The binding site on this DUF2383 domain-containing protein is a mostly helical surface where flexible methionines lie among small alanines, glycines and a serine, with charged side chains close by. A binder has to cover that uneven, greasy surface while accommodating the charges.

Target sequence: MQSDNEKMLQEIVQNTEMGKNTLDELMGLTHDQKLKDEMMRQKREYRRINQAAHTALDAIGAQARGQSAANRMSVSMGIRTRTMMDKSTRNLATMLAEGSGQGVLDCKRAEKDYPTASPGAKKLCGELEELQSRAESAWREFI

Starting minibinder, 80 residues: MDEAERLLREGLAFFADLDDDDDEGGERLQARVSRALASGDILDALIFFLELPAARARRRNPSAEFFLQSGVRALRRRRR

Structure prediction before any mutation:
């Protein structure tokens, strides 16, 4: 019986953790330093929002529940499948742009699904949506 | 091909206890994967396997489904 506020914050934690883990995995696959530099910049942005959501959960006495093991394995399998025969900058950036686009949709869905979340949680959700939108634009410059 | 076989083996080991509850009118996922492996077509086996975690992710983890389907689409393009 979680509140909308807790549900929104947990999704923010899970989605930012997924963004960080995805970037970590892809950094190991490329030798393109400009792409790696952008991956590190985006990872720092995900980390900031992740930490803010953790702090907000702590403040309401809830424990953050990061990505499940099944979710991590599924995402990793998808990434490895997409990239095993094509590790080019174009392919990696295309996948990242598409993933960021999905991230924008996830944020929009969270706002609709959790209408009574606190103003603080809604602010973080909006920050994550904006981050995902900027990330999508940034990745497109590598295509 | 080494990477595809490793990925399939890792996925099967991780999801070993999962049943394909939605396949009542057809054969079980593991039987389909085993048949593709016996034919020597690793990429087909991987495609068939990935359908299980994608189906489980469909309503609960839209991003996980997205990444899995992105992989499946890439494999299918390589087979043409």
């Amino acid at each position: 019986m979680q509140s909308d506020n807790e549900k929104m914050l947990q999704e923010i934690v899970q989605n930012t953790e997924m963004g960080k883990n995805t970037l970590d995995e892809l950094m190991g696959l490329t030798h393109d330093q400009k792409l790696k530099d952008e991956m590190m910049r985006q990872k720092r942005e995900y980390r900031r929002i992740n930490q803010a959501a953790h702090t907000a959960l702590d403040a309401i006495g809830a424990q953050a529940r990061g990505q499940s093991a099944a979710n991590r394995m599924s995402v990793s399998m998808g990434i490895r499948t997409r990239t095993m025969m094509d590790k080019s900058t174009r392919n990696l950036a295309t996948m990242l742009a598409e993933g960021s686009g999905q991230g924008v949709l996830d944020c929009k869905r969270a706002e609709k699904d959790y209408p009574t979340a606190s103003p603080g949680a809604k602010k973080l959700c909006g920050e994550l949506e904006e981050l995902q939108s900027r990330a999508e634009s940034a990745w497109r410059e590598f295509i | 091909m080494d990477e595809a076989e490793r990925l399939l083996r890792e996925g099967l080991a991780f999801f070993a206890d999962l049943d394909d509850d939605d396949d009542e009118g057809g054969e079980r996922l593991q039987a389909r994967v085993s048949r593709a492996l016996a034919s020597g077509d690793i990429l087909d086996a991987l495609i068939f396997f990935l359908e299980l975690p994608a189906a489980r992710a469909r309503r609960r983890n839209p991003s996980a489904e997205f990444f899995l389907q992105s992989g499946v689409r890439a494999l299918r393009r390589r087979r043409r």

Every structure and binding effect described here comes from prediction rather than measurement. Each variant mutates the parent, meaning the best binder so far.

## Variant 1: Leu68

Leu68, on binder helix 4, rests against target Ser74. Compared with the parent, p.Leu68Lys is predicted to reduce affinity. The lysine reaches target Ser74 and Val75, but probably pays for bringing a charge into an uncharged patch. Leucine stays.

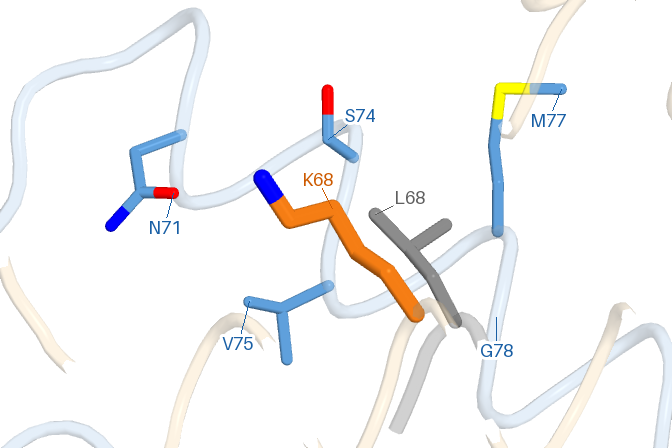
p.Leu68Lys near target Ser74 and Val75, with the old side chain gray, the new one orange and target residues blue. Dashes in these pictures mark polar contacts in a single prediction; the description keeps to bonds found in a majority of the models.

## Variant 2: Phe66 and Leu68

Binder Phe66 lies over target Glu98 and Gly99, and Leu68 over Ser74. Once p.Phe66Asp and p.Leu68Phe are made, the modelled interaction is severely undermined. Asp66 meets target Gln102 instead, while Phe68 spreads across Ser74, Val75 and Gly78. Trading a ring for a carboxylate near target Glu98 is a plausible cost, though neither mutation is tested alone. Both are dropped.

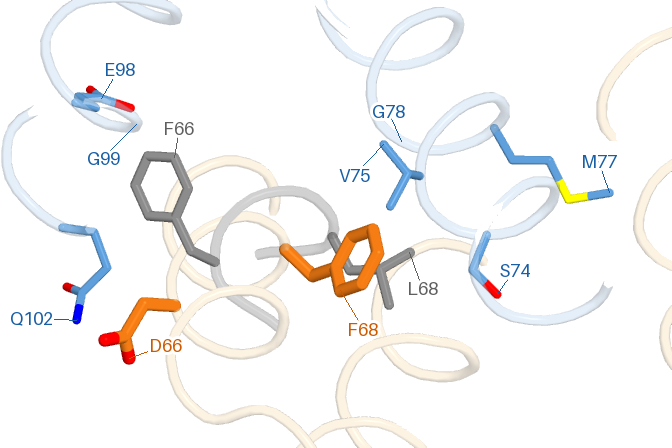
p.Phe66Asp and p.Leu68Phe with target Ser74, Val75, Gly78, Glu98, Gly99 and Gln102.

## Variant 3: Leu7

Leu7, on binder helix 1, touches target Met77, Arg80 and Thr81. With p.Leu7Ile, predicted binding goes up. Ile7 gives up Thr81, but binder Glu3 gains a salt bridge to target Arg80, and binder Pro53 and Leu68 reach Met77. The different branching may let the neighbours settle closer. This becomes the parent.

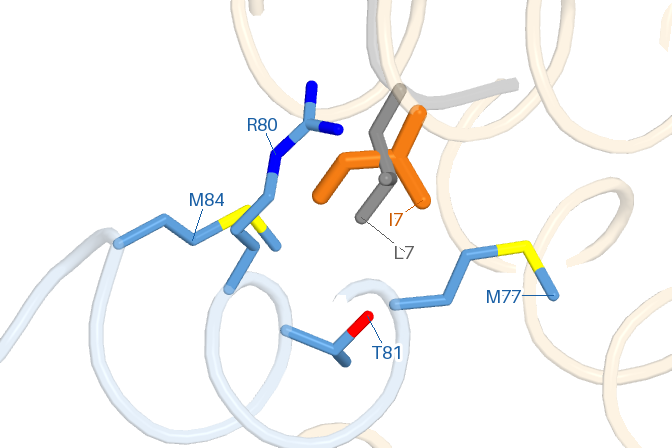
p.Leu7Ile among target Met77, Arg80, Thr81 and Met84.

## Variant 4: Arg6 and Glu10

On helix 1, binder Arg6 grazes target Arg80, while Glu10 forms a salt bridge with it. Together, p.Arg6Tyr and p.Glu10Ala are predicted to reduce affinity sharply. Tyr6 finds no lasting partner, Ala10 only brushes target Met73, and packing around Met77 thins. The missing salt bridge is my first suspect, although the tyrosine may contribute. The parent stands.

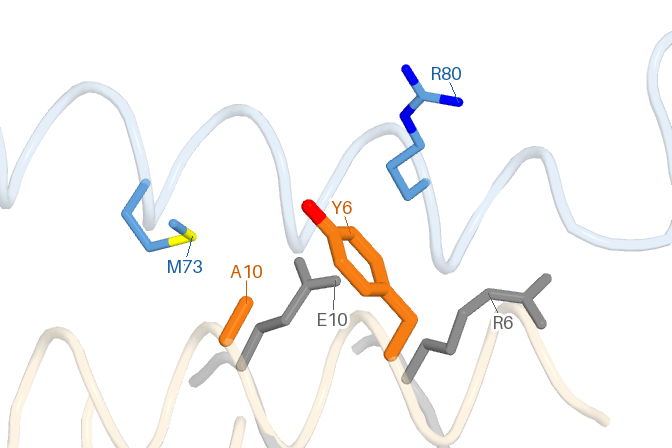
p.Arg6Tyr and p.Glu10Ala with target Met73 and Arg80.

## Variant 5: Met1 and Pro62

The binder's terminal Met1 contacts target Met85, and Pro62, at the start of helix 4, skims Gln102 and Asp106. Once p.Met1Phe and p.Pro62Met are made, the computed interaction is greatly weakened. The binder cannot be placed reliably, so contacts offer no explanation. Neither mutation is kept.

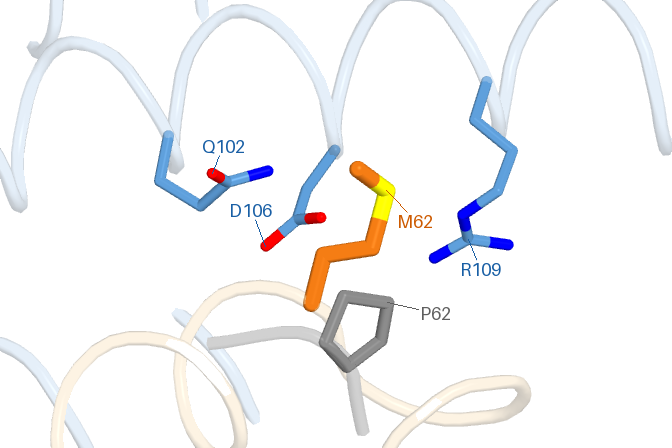
p.Pro62Met with target Gln102, Asp106 and Arg109.

## Variant 6: Arg6, Phe66 and Phe67

Binder Arg6 lies just within reach of target Arg80, Phe66 covers Glu98 and Gly99, and Phe67 nestles against Val75, Ile79 and Met95. With p.Arg6Leu, p.Phe66Met and p.Phe67Lys, predicted binding falls far below the parent's. No trustworthy arrangement emerges, so I can only infer that lysine suits that hydrophobic patch poorly. All three are discarded.

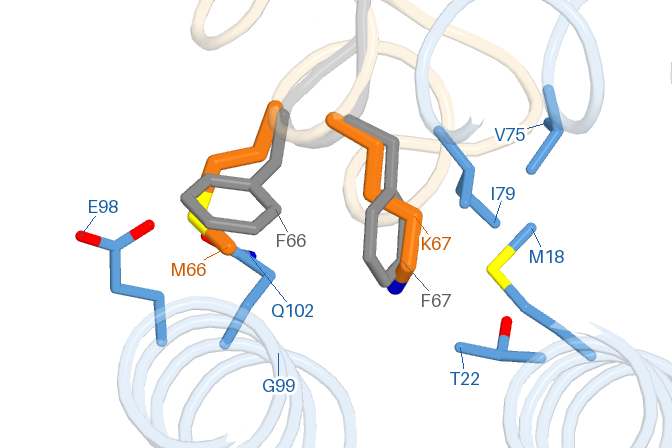
p.Phe66Met and p.Phe67Lys with target Val75, Ile79, Glu98 and Gly99.

## Variant 7: Gln30, Ala55 and Ala64

Binder Gln30 and Ala55 have no regular target partner, while Ala64, on helix 4, lightly touches target Asn71, Ser74 and Val75. The combination of p.Gln30Arg, p.Ala55Asn and p.Ala64Val is predicted to enhance affinity. Val64 sits firmly against Asn71 and Val75, and binder Phe67 gains target Met18. Valine plausibly fills spare room, though Arg30 and Asn55 could help indirectly. All three carry forward.

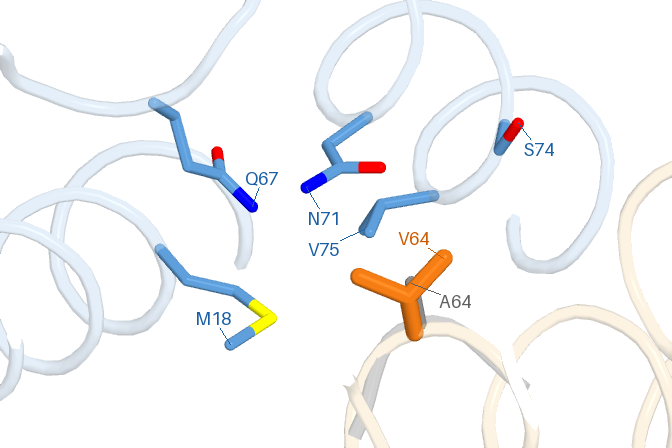
p.Ala64Val with target Met18, Asn71, Ser74 and Val75.

## Variant 8: Pro53 and Arg59

On binder helix 3, Pro53 grazes target Ser74 and Met77, and Arg59 is outside the interface. Once p.Pro53Leu and p.Arg59Lys are made, the modelled interaction is strengthened. Leu53 presses against target Met77, which binder Phe15 releases, and Lys59 remains unengaged. Leucine may improve both the packing and the helix, although its effect is not isolated. Both join the parent.

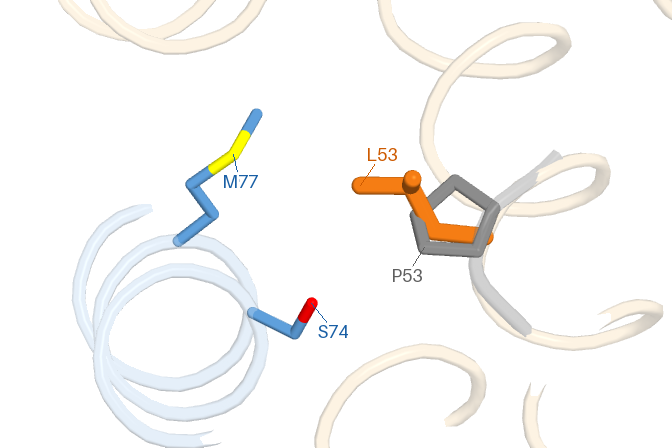
p.Pro53Leu beside target Ser74 and Met77.

## Variant 9: Asp44 and Asn61

Binder Asp44, on helix 3, makes no lasting target contact, and the loop residue Asn61 now only brushes target Met18 and Asn71. With p.Asp44Leu and p.Asn61Ser, predicted binding is essentially flat. Leu44 finds no partner and Ser61 keeps the same light touch, suggesting that neither position bears much load. The parent is retained.

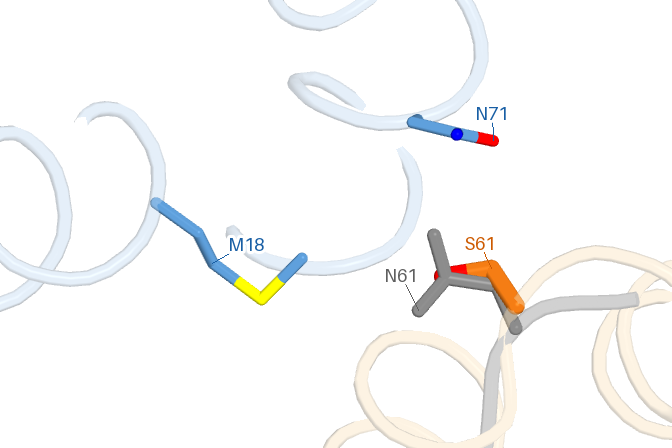
p.Asn61Ser near target Met18 and Asn71.

## Variant 10: Asn61 and Arg78

Here p.Asn61Ser, again beside target Met18 and Asn71, accompanies p.Arg78Ala, which shortens a helix 4 side chain lying on target Met85. The pair is predicted to leave affinity about the same. Ala78 still meets Met85, and binder Leu75 picks up target Met84, so the long arginine seems dispensable. Neither mutation is adopted.

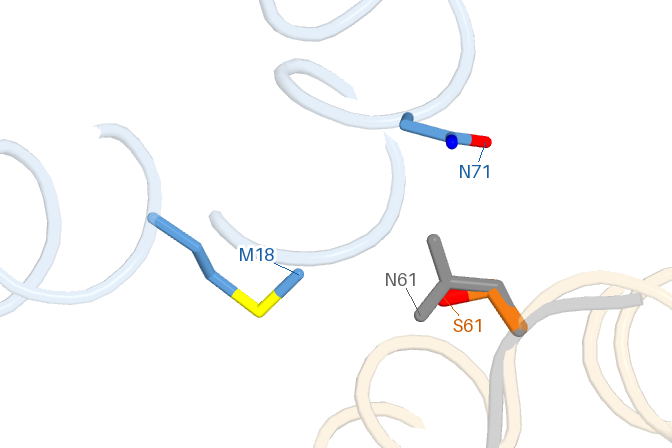
p.Asn61Ser in this variant, with target Met18 and Asn71.

## Variant 11: Glu24, Ser39 and Leu43

These residues on binder helices 2 and 3 do not engage the target. Once p.Glu24Ala, p.Ser39Ala and p.Leu43Glu are made, the computed interaction remains much as in the parent. The replacements also stay out of the interface, which probably explains the indifference. They are left behind.

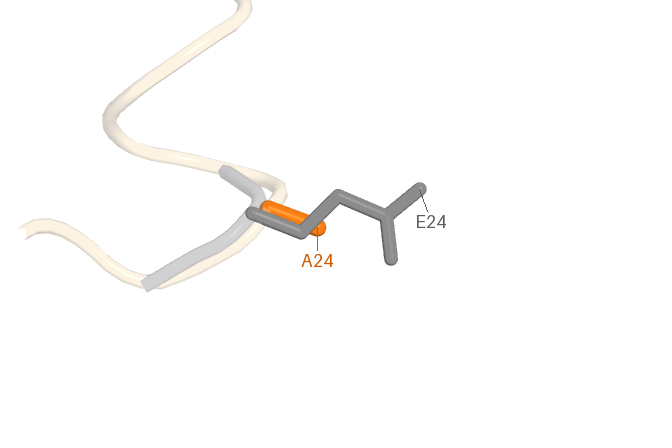
p.Glu24Ala, with no target residue close enough to draw.

## Variant 12: Leu18 and Arg80

Leu18 and the binder's own Arg80 sit in loops, without stable target contacts. With p.Leu18Tyr and p.Arg80Gln, predicted binding stays roughly level. Tyr18 reaches target Ala70 while Gln80 remains free, so this extra peripheral contact apparently buys little. The parent is unchanged.

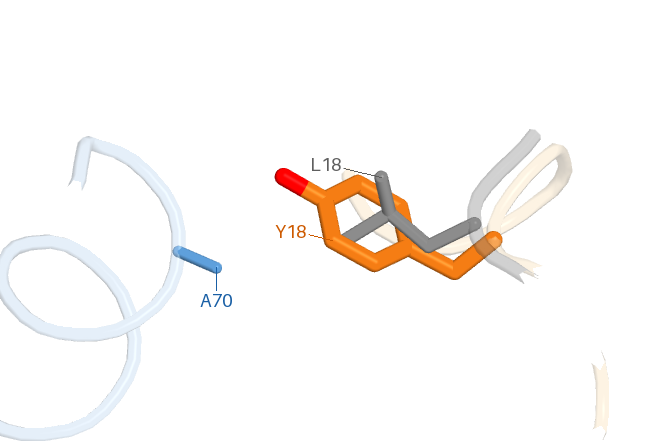
p.Leu18Tyr beside target Ala70.

## Variant 13: Arg58 and Gln69

Neither Arg58 on binder helix 3 nor Gln69 on helix 4 holds on to the target. Together, p.Arg58Lys and p.Gln69Met are predicted to roughly preserve affinity. Their replacements make no lasting contact either, and a hydrogen bond gained between binder Asn61 and target Asn71 brings no evident benefit. Neither is kept.

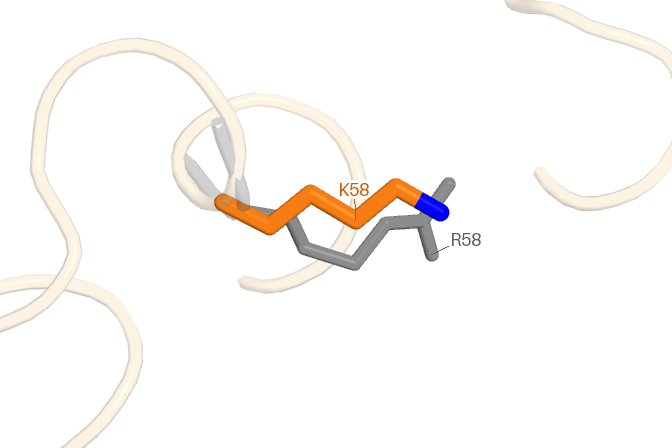
p.Arg58Lys, with no target residue in drawing range.

## Variant 14: Ser34

Ser34, on binder helix 2, has no persistent contact with the target. Once p.Ser34Glu is made, the modelled interaction is badly undermined. Glu34 has no target partner either, yet binder Phe66 shifts from target Gly99 to Gln102, Phe67 loses target Thr22, and Val64 gains target Met18. These shifts do not readily explain so large a loss, and an effect on the binder's fold is only a guess. Serine stays.

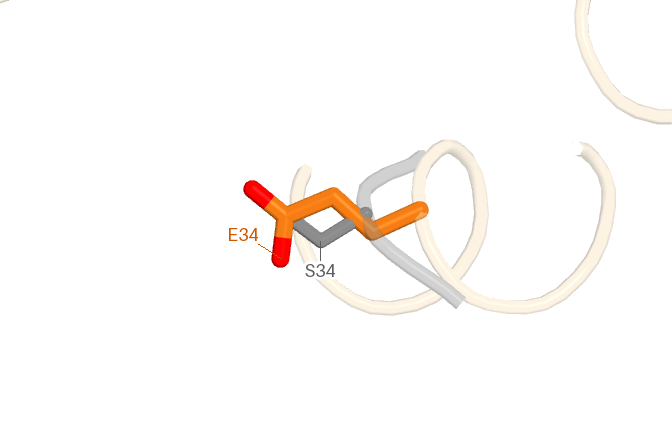
p.Ser34Glu, with no target residue near enough to show.

## Variant 15: Phe15 and Phe67

Binder Phe15, on helix 1, covers target Ala70 and Met73, while Phe67 spans Met18, Thr22, Val75, Ile79 and Met95. With p.Phe15Leu and p.Phe67Val, predicted binding goes down. Leu15 loses its hold, and Val67 touches target Met18, Val75 and Gly78 but no longer Thr22, Ile79 or Met95. The smaller side chains probably lack the reach, though their shares of the loss cannot be separated. Both rings remain.

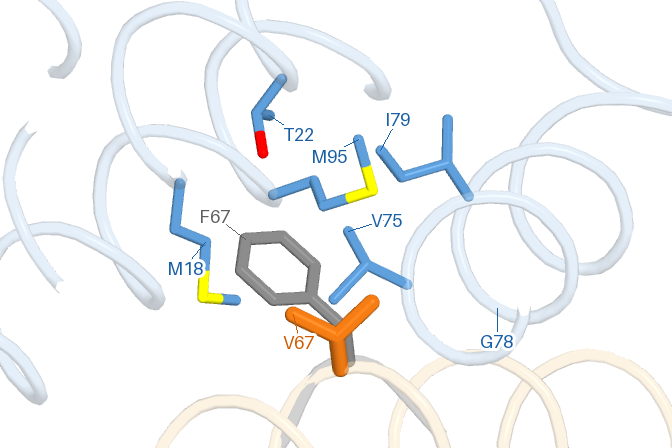
p.Phe67Val among target Met18, Thr22, Val75, Gly78, Ile79 and Met95.

## Variant 16: Leu50 and Leu68

Binder Leu50, on helix 3, lies against target Met77 and Thr81, and Leu68 against Ser74. Together, p.Leu50Val and p.Leu68Val are predicted to reduce affinity greatly. Val68 keeps Ser74, but Val50 scarcely reaches its partners. Binder Glu3 also loses its bridge to target Arg80, and Phe67 loses target Ile79. Valine's shorter reach and lower helix propensity could both matter. The pair is rejected.

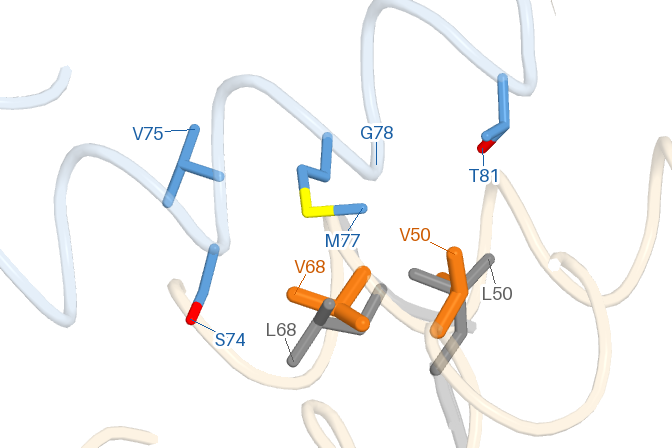
p.Leu50Val and p.Leu68Val with target Ser74, Met77 and Thr81.

## What this target wants

The best design is variant 8, with predicted binding far better than that of the starting design. It carries p.Leu7Ile, p.Gln30Arg, p.Pro53Leu, p.Ala55Asn, p.Arg59Lys and p.Ala64Val.

Final sequence: MDEAERILREGLAFFADLDDDDDEGGERLRARVSRALASGDILDALIFFLELLANRARKRNPSVEFFLQSGVRALRRRRR

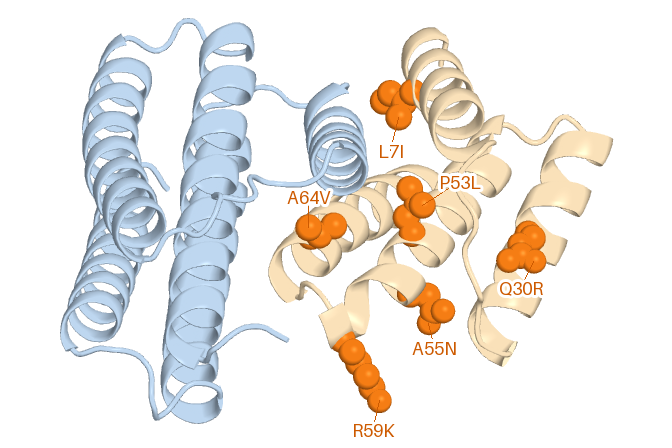
The final complex, with the target pale blue, the binder pale orange and side chains that differ from the start as orange spheres.

The predictions favor aliphatic side chains around target Met77, supplied by binder Ile7, Leu50 and Leu53 alongside the ring of Phe49. On helix 4 they favor Val64 against target Asn71 and Val75, and Leu68 against Ser74. Aromatic rings cover the broader patches: binder Phe14 and Phe15 on target Ala70 and Met73, Phe66 on Glu98 and Gly99, and Phe67 among Met18, Val75, Ile79 and Met95. For polar partners, the model pairs binder Glu3 and Glu10 with target Arg80, Ser63 with target Asp106, and Ser70 with target Arg82.

The predictions argue against lysine at binder position 68 and glutamate at 34. Less certainly, because the mutations came in groups, they disfavor charges at 66 and 67, smaller side chains at 15, 50, 67 and 68, losing the acid at 10, and replacing Met1 and Pro62 with bulkier residues.